# Designing a minibinder against an HK97-gp10 family protein

The starting design is a 63-residue minibinder with three strands and a helix. Its target is an HK97-gp10 family putative phage morphogenesis protein from Peptostreptococcaceae, or possibly one domain of it.

Target: MEIKITSDAEKILKKFNNTATVEKDVSKLVKDTLYNIEKDAKRDCPVDTGRLRGSITTNIISTYSGEVGTNVEYADYVNSGTRYQEAQPYFDSAVENNEDKFNDTLDEIIERLLE

Starting binder: MPLKWTIEIELYELPSGRVVELVAIRRSPDGRRVRVSYFAAGPLTDEEREEVERLMEELARRQ

The binder's first strand runs alongside a target strand. Binder L3, W5, I7 and I9 form backbone hydrogen bonds with target T70, V68, G66 and Y64, respectively, while their side chains rest against the target's helices. The binder's other strands reach the target helix carrying L106, D107 and I110.

All structures and binding effects here are computed, not measured, and may be mistaken. Each step mutates the binder and compares the result with the parent, the best design up to that point.

## Step 1: L3S

As a result of L3S, predicted affinity decreases. In the parent, binder L3 lies against target A75, D76, N79 and F91. The serine variant cannot be placed reliably, so its contacts are unknown. A small polar side chain probably leaves this partly hydrophobic site underfilled. The leucine stays.

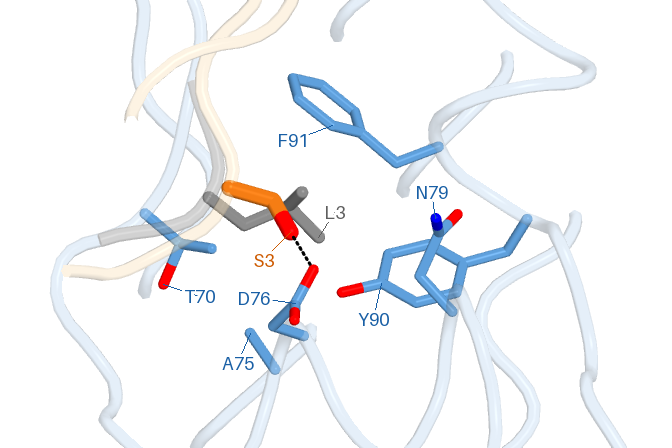
L3S is shown with target T70, A75, D76, N79, Y90 and F91, with the old side chain gray, the new one orange and target residues blue. These views use one predicted model apiece and draw its polar contacts as dashes; the text counts only contacts that most of the models share.

## Step 2: E8A

The E8A variant is modelled as neither stronger nor weaker than the parent. On the binder's first strand, E8 rests against target S65, whereas alanine only grazes Y64 and S65. The glutamate appears to contribute little, but removing it brings no benefit, and the parent stands.

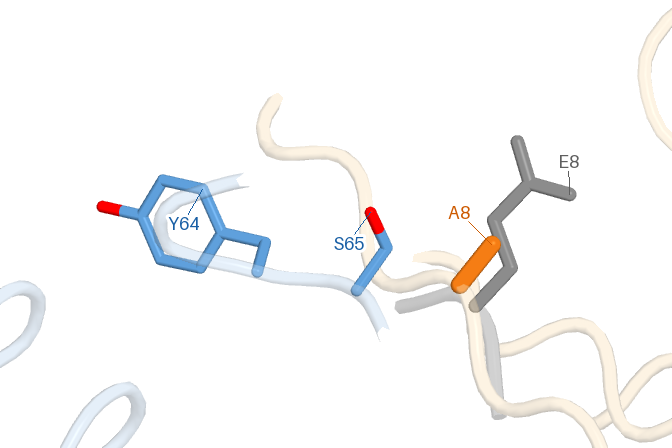
E8A is shown beside target Y64 and S65.

## Step 3: L55Y

The L55Y variant is no different from the parent in predicted binding. L55, in the binder's helix, only brushes target I3, and tyrosine finds no lasting partner. Extra aromatic surface is unlikely to help unless it meets the target. The mutation is dropped.

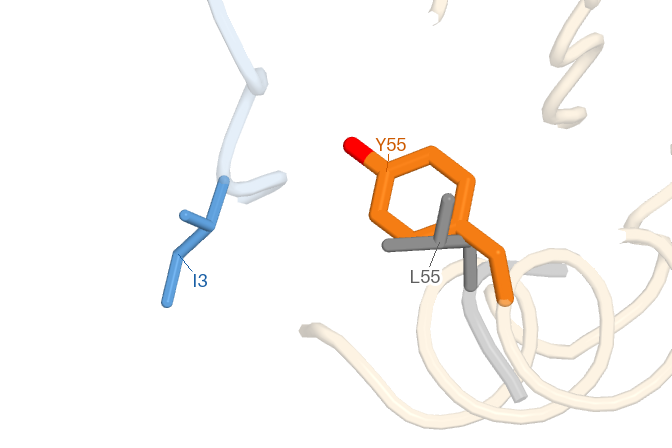
L55Y is shown with target I3.

## Step 4: I7N

With I7N, predicted affinity falls sharply. Binder I7 sits midway along the paired strand, with its side chain against target L34 and F102. The variant has no dependable modelled position. Asparagine is similar in size, but its amide needs hydrogen-bond partners that these hydrophobic residues cannot supply, which probably explains the loss. Isoleucine is retained.

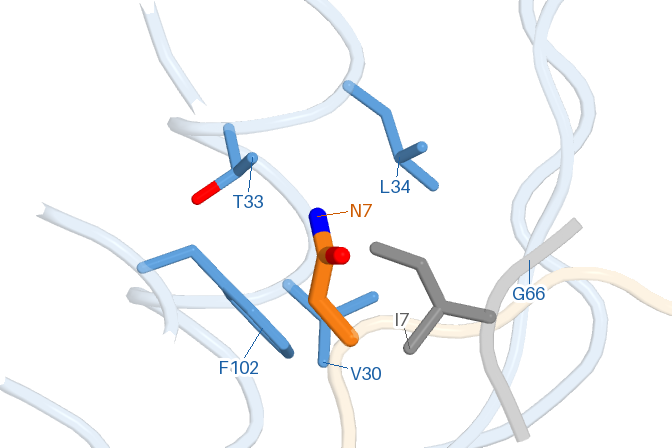
I7N, with the variant laid onto the parent's pose, is shown among target V30, T33, L34, G66 and F102.

## Step 5: R32Q+L55Y

Built from the same parent, R32Q+L55Y is expected to be neither the stronger nor the weaker binder. Binder position 32 lies in a loop and makes no persistent target contact as arginine or glutamine. Y55 again fails to engage. Both mutations seem peripheral to this interface, and neither is kept.

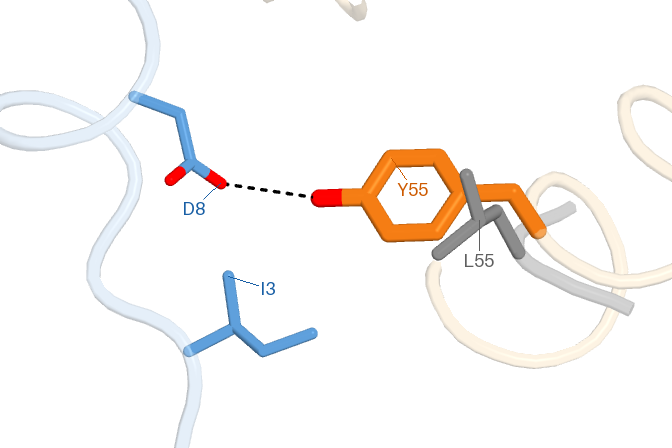
L55Y is shown with target I3 and D8.

## Step 6: L3I

The L3I variant is predicted to bind about as well as the parent. Isoleucine preserves the backbone hydrogen bond to target T70 and the contacts with N79 and F91, though not those with A75 and D76. Compared with serine in step 1, this suggests that hydrophobic bulk matters more than exact branching. L3 remains.

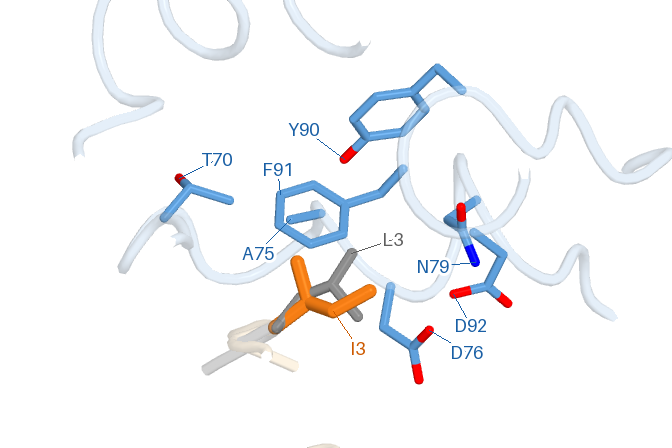
L3I is shown among target T70, A75, D76, N79, Y90, F91 and D92.

## Step 7: I9L+E10A

Under I9L+E10A, predicted affinity holds. Leucine at binder position 9 keeps the backbone bond to target Y64 and the contact with L106, while trading F102 for packing against Y64. Next along the strand, E10 has no regular partner, and alanine merely skims target I5. One hydrophobic contact may simply replace another. The parent is unchanged.

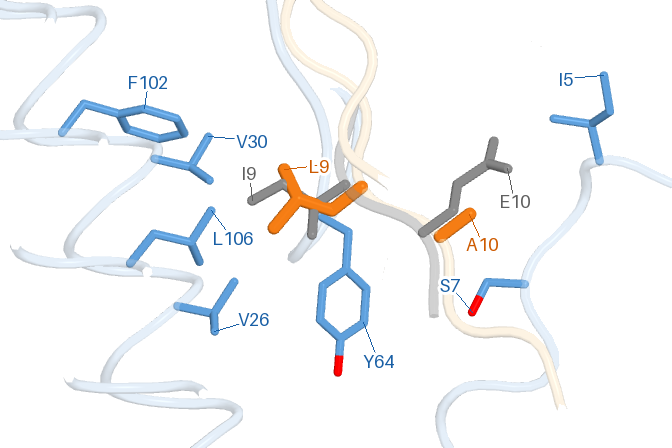
I9L+E10A is shown with target I5, S7, V26, V30, Y64, F102 and L106.

## Step 8: T6S+F39H

The T6S+F39H variant is predicted to be a stronger binder than its parent. Serine at binder position 6 touches target E67, as threonine does. On the third strand, F39 lies against target L106, D107 and I110, whereas histidine concentrates on D107 and forms a hydrogen bond to it. A polar ring plausibly suits this acidic neighbor, although the step does not separate the two mutations. Both pass into the new parent.

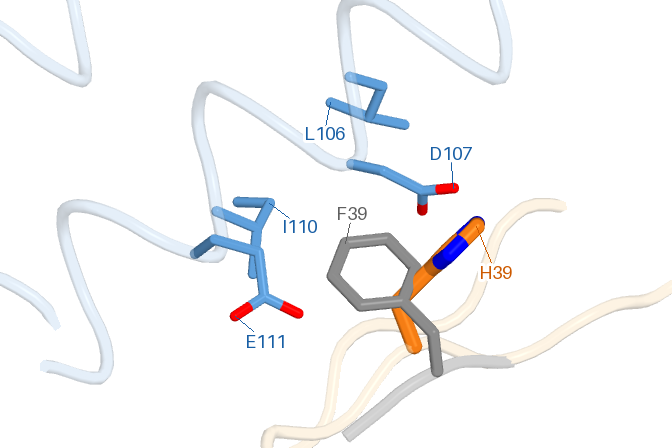
F39H is shown with target L106, D107, I110 and E111.

## Step 9: W5K+L55W

The W5K+L55W variant is a weaker predicted binder than the parent. Binder W5 covers a largely hydrophobic patch that includes target L34, I37, V68, F91 and V95, while L55 makes no sustained contact. The variant's placement is too uncertain to read. Burying lysine's charge in that patch is a likely penalty, but the tryptophan at position 55 could also contribute. Both mutations are discarded.

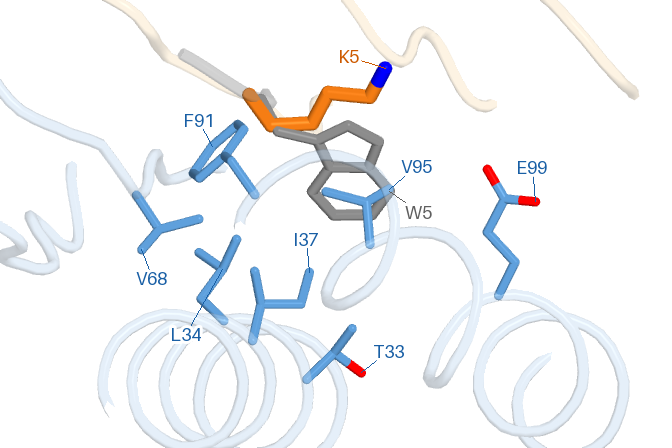
W5K is shown among target T33, L34, I37, V68, F91, V95 and E99.

## Step 10: L3A

As a result of L3A, computed affinity decreases. Alanine keeps the backbone bond to target T70 and still touches A75, but no longer reaches D76, N79 or F91. Nearby, binder W5 loses target L34, I37 and V68. Since alanine and serine both fare worse while isoleucine is tolerated, position 3 appears to need size as well as nonpolar character. Leucine is kept.

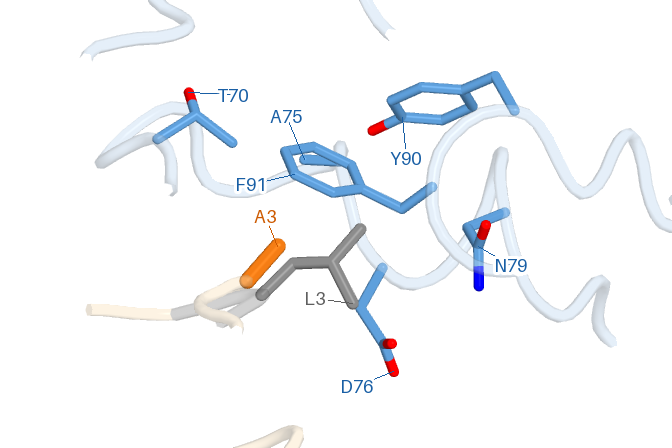
L3A is shown with target T70, A75, D76, N79, Y90 and F91.

## Step 11: E10Y

Set against the parent, the E10Y variant is modelled as the stronger binder. In this parent, binder E10 touches target S7; tyrosine instead lies against target I5. The ring offers that side chain a broad nonpolar surface, which alanine in step 7 lacks, and this may account for the gain. The improvement comes even though binder H39 loses its hydrogen bond to target D107 in this model. E10Y is carried forward.

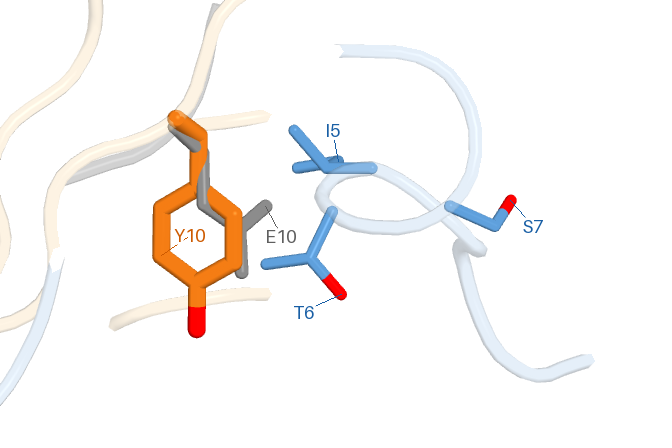
E10Y is shown beside target I5, T6 and S7.

## Step 12: E21M

The E21M variant is expected to bind more strongly than the parent. E21, on the binder's second strand, touches target I110 but puts its negative charge close to D107. Methionine removes that pairing and contacts both L106 and I110. Relief of repulsion and better hydrophobic packing may each play a part. M21 joins the parent.

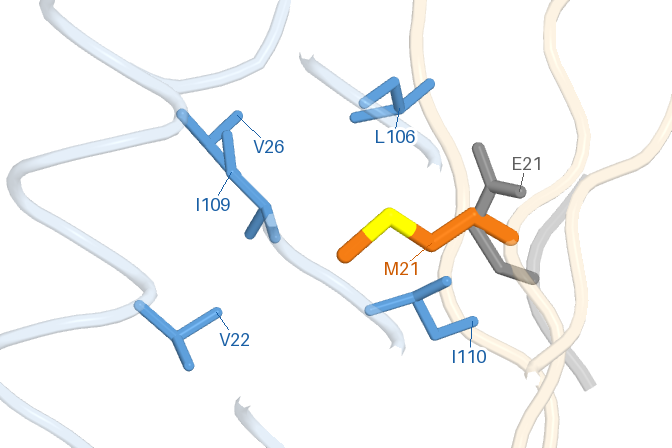
E21M is shown with target V22, V26, L106, I109 and I110.

## Step 13: L3I+L11W+E58V

With L3I+L11W+E58V, predicted affinity is essentially unchanged. Isoleucine at binder position 3 reproduces the leucine's contacts. On the same strand, W11 keeps target A9, L13 and Y64, adds V22 and I110, and makes a backbone hydrogen bond to S7. In the binder's helix, V58 replaces a charge near target E2 with packing against target I3 and I5.

These changes look favorable, but binder I9 loses its packing with target Y64 and F102, and binder Y12 loses target I5. Gains and losses may cancel. None of the mutations is adopted.

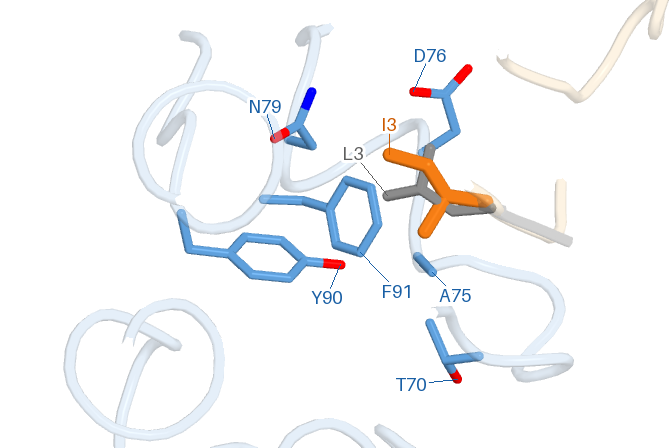
L3I is shown among target T70, A75, D76, N79, Y90 and F91.

## Step 14: L11V

The L11V variant is computed to be neither stronger nor weaker than the parent. The smaller side chain still meets target A9 and L13, and exchanges Y64 for I12. This hydrophobic surface seems able to accommodate different shapes. L11 stays.

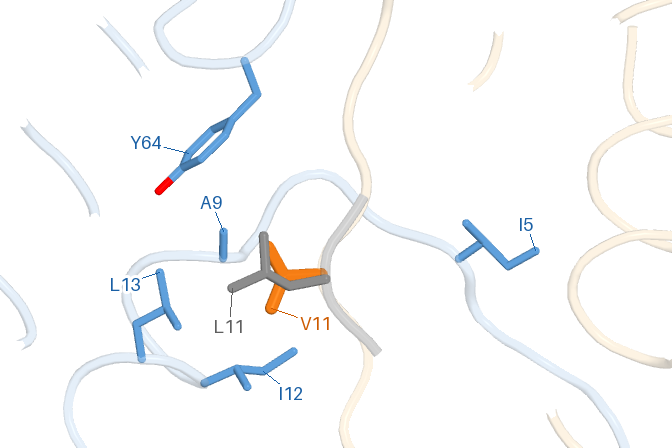
L11V is shown with target I5, A9, I12, L13 and Y64.

## Step 15: M1K+Y12L

The M1K+Y12L variant matches the parent in predicted binding. At the binder's N terminus, lysine keeps the backbone hydrogen bond to target E73 but loses methionine's contact with Y77. Leucine at binder position 12 touches target I5, just as tyrosine does. Neither original side chain appears essential, and the parent continues unaltered.

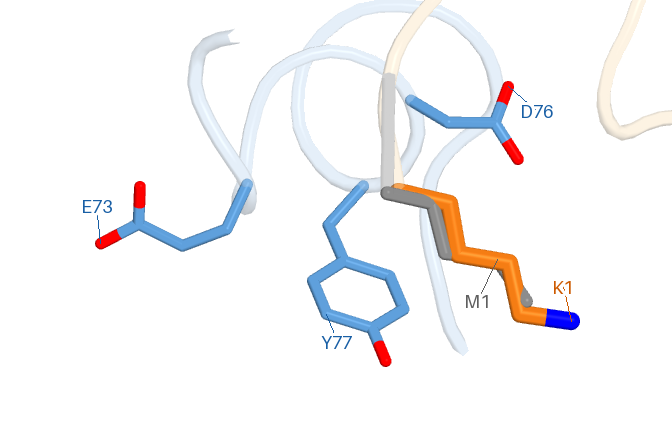
M1K is shown with target E73, D76 and Y77.

## Step 16: H39L

As a result of H39L, predicted affinity drops. In the current parent, binder H39 forms hydrogen bonds to target N103 and D107 and also touches L106. Leucine contacts L106 and I110 but cannot make those bonds. Together with step 8, this suggests that the position prefers a hydrogen-bonding side chain to a purely hydrophobic one. Histidine remains.

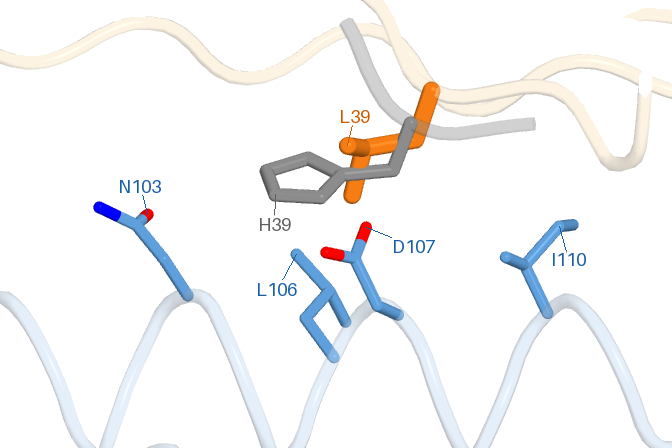
H39L is shown with target N103, L106, D107 and I110.

## Step 17: P2N+W5I+Y12V

The P2N+W5I+Y12V variant is predicted to be stronger than the parent. All three mutations lie in the binder's first strand. N2 settles against target N71, which proline only brushes. Isoleucine at position 5 keeps the backbone bond to target V68 and the contacts with F91 and V95, but gives up tryptophan's packing with L34, I37 and V68. V12 leaves target I5 and just grazes target I12.

Elsewhere, binder P15 and E51 now meet target I3, and binder L22 meets target I5. Isoleucine and valine both favor strands, so a better-seated strand may offset the lost bulk. The contacts do not settle this, and no one mutation can be credited. All three enter the new parent.

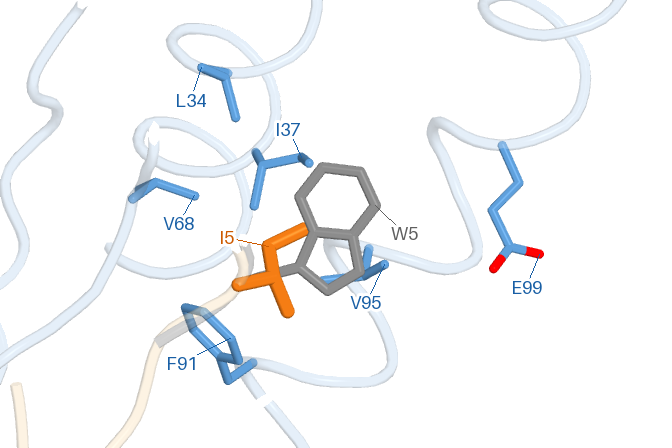
W5I is shown among target L34, I37, V68, F91, V95 and E99.

## Step 18: M1Q+K4S+L11P

The M1Q+K4S+L11P variant is no different from the parent in modelled binding. Binder position 1 hardly engages the target with either side chain. S4 gives up lysine's salt bridge to target E67, and binder R27 loses its links to target D76 and S80. P11 keeps leucine's contacts with target A9, L13 and Y64. These polar links may be dispensable, although the combination could hide opposing effects. The parent is retained.

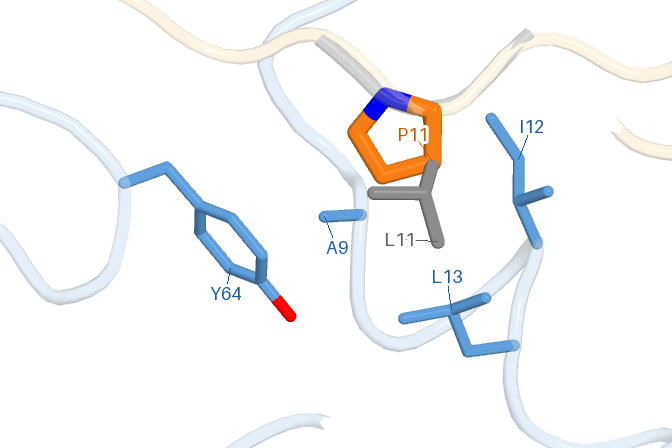
L11P is shown with target A9, I12, L13 and Y64.

## Step 19: L11F

Following L11F, predicted affinity holds. Phenylalanine keeps target A9, L13 and Y64 and extends to I12, V22 and V26. Meanwhile, binder I9 shifts its packing from target Y64 toward V26 and V30, and binder E13 and L59 each lose contact with a target partner. As with tryptophan in step 13, the larger ring seems to rearrange contacts without a net benefit. The mutation is not kept.

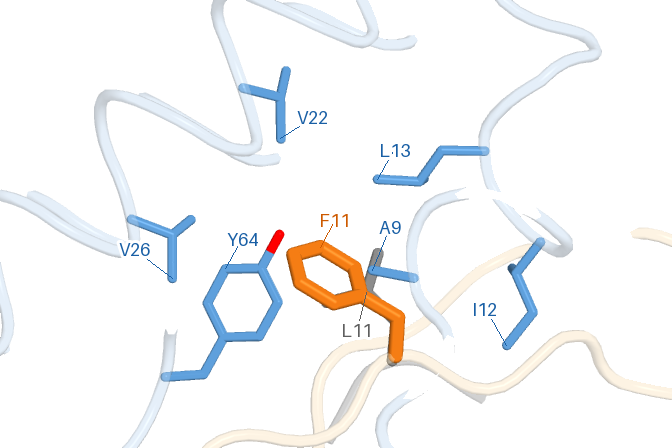
L11F is shown among target A9, I12, L13, V22, V26 and Y64.

## The final design

The best design is the variant from step 17, which differs from the start by P2N+W5I+T6S+E10Y+Y12V+E21M+F39H. It is predicted to bind far better than the starting design, and its interface is modelled with confidence.

Final binder: MNLKISIEIYLVELPSGRVVMLVAIRRSPDGRRVRVSYHAAGPLTDEEREEVERLMEELARRQ

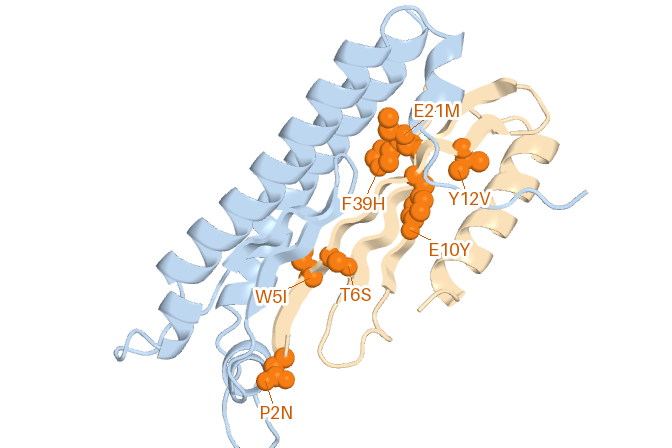
The final complex is shown with the target pale blue, the binder pale orange and the side chains that differ from the start as orange spheres.

## What this target wants from a binder

The predictions favor a binder strand paired with target residues 64 to 70 and anchored by hydrophobic side chains at binder positions 3, 5, 7 and 9. Position 3 suits leucine or isoleucine against target F91. Position 5 meets target F91 and V95 and can be isoleucine, so tryptophan's bulk is not required. Position 7 favors isoleucine against target L34 and F102, and position 9 accepts isoleucine or leucine beside target L106.

Around this core, the models favor tyrosine at binder position 10 against target I5, methionine at 21 against target L106 and I110, and histidine at 39 within hydrogen-bonding reach of target D107. Position 11 tolerates varied nonpolar side chains, with no predicted reward for extra size.

The predictions argue against small side chains at binder position 3, a polar one at 7 and, less certainly, a charge at 5. They also disfavor an acid at 21, close to target D107, and a purely hydrophobic side chain at 39.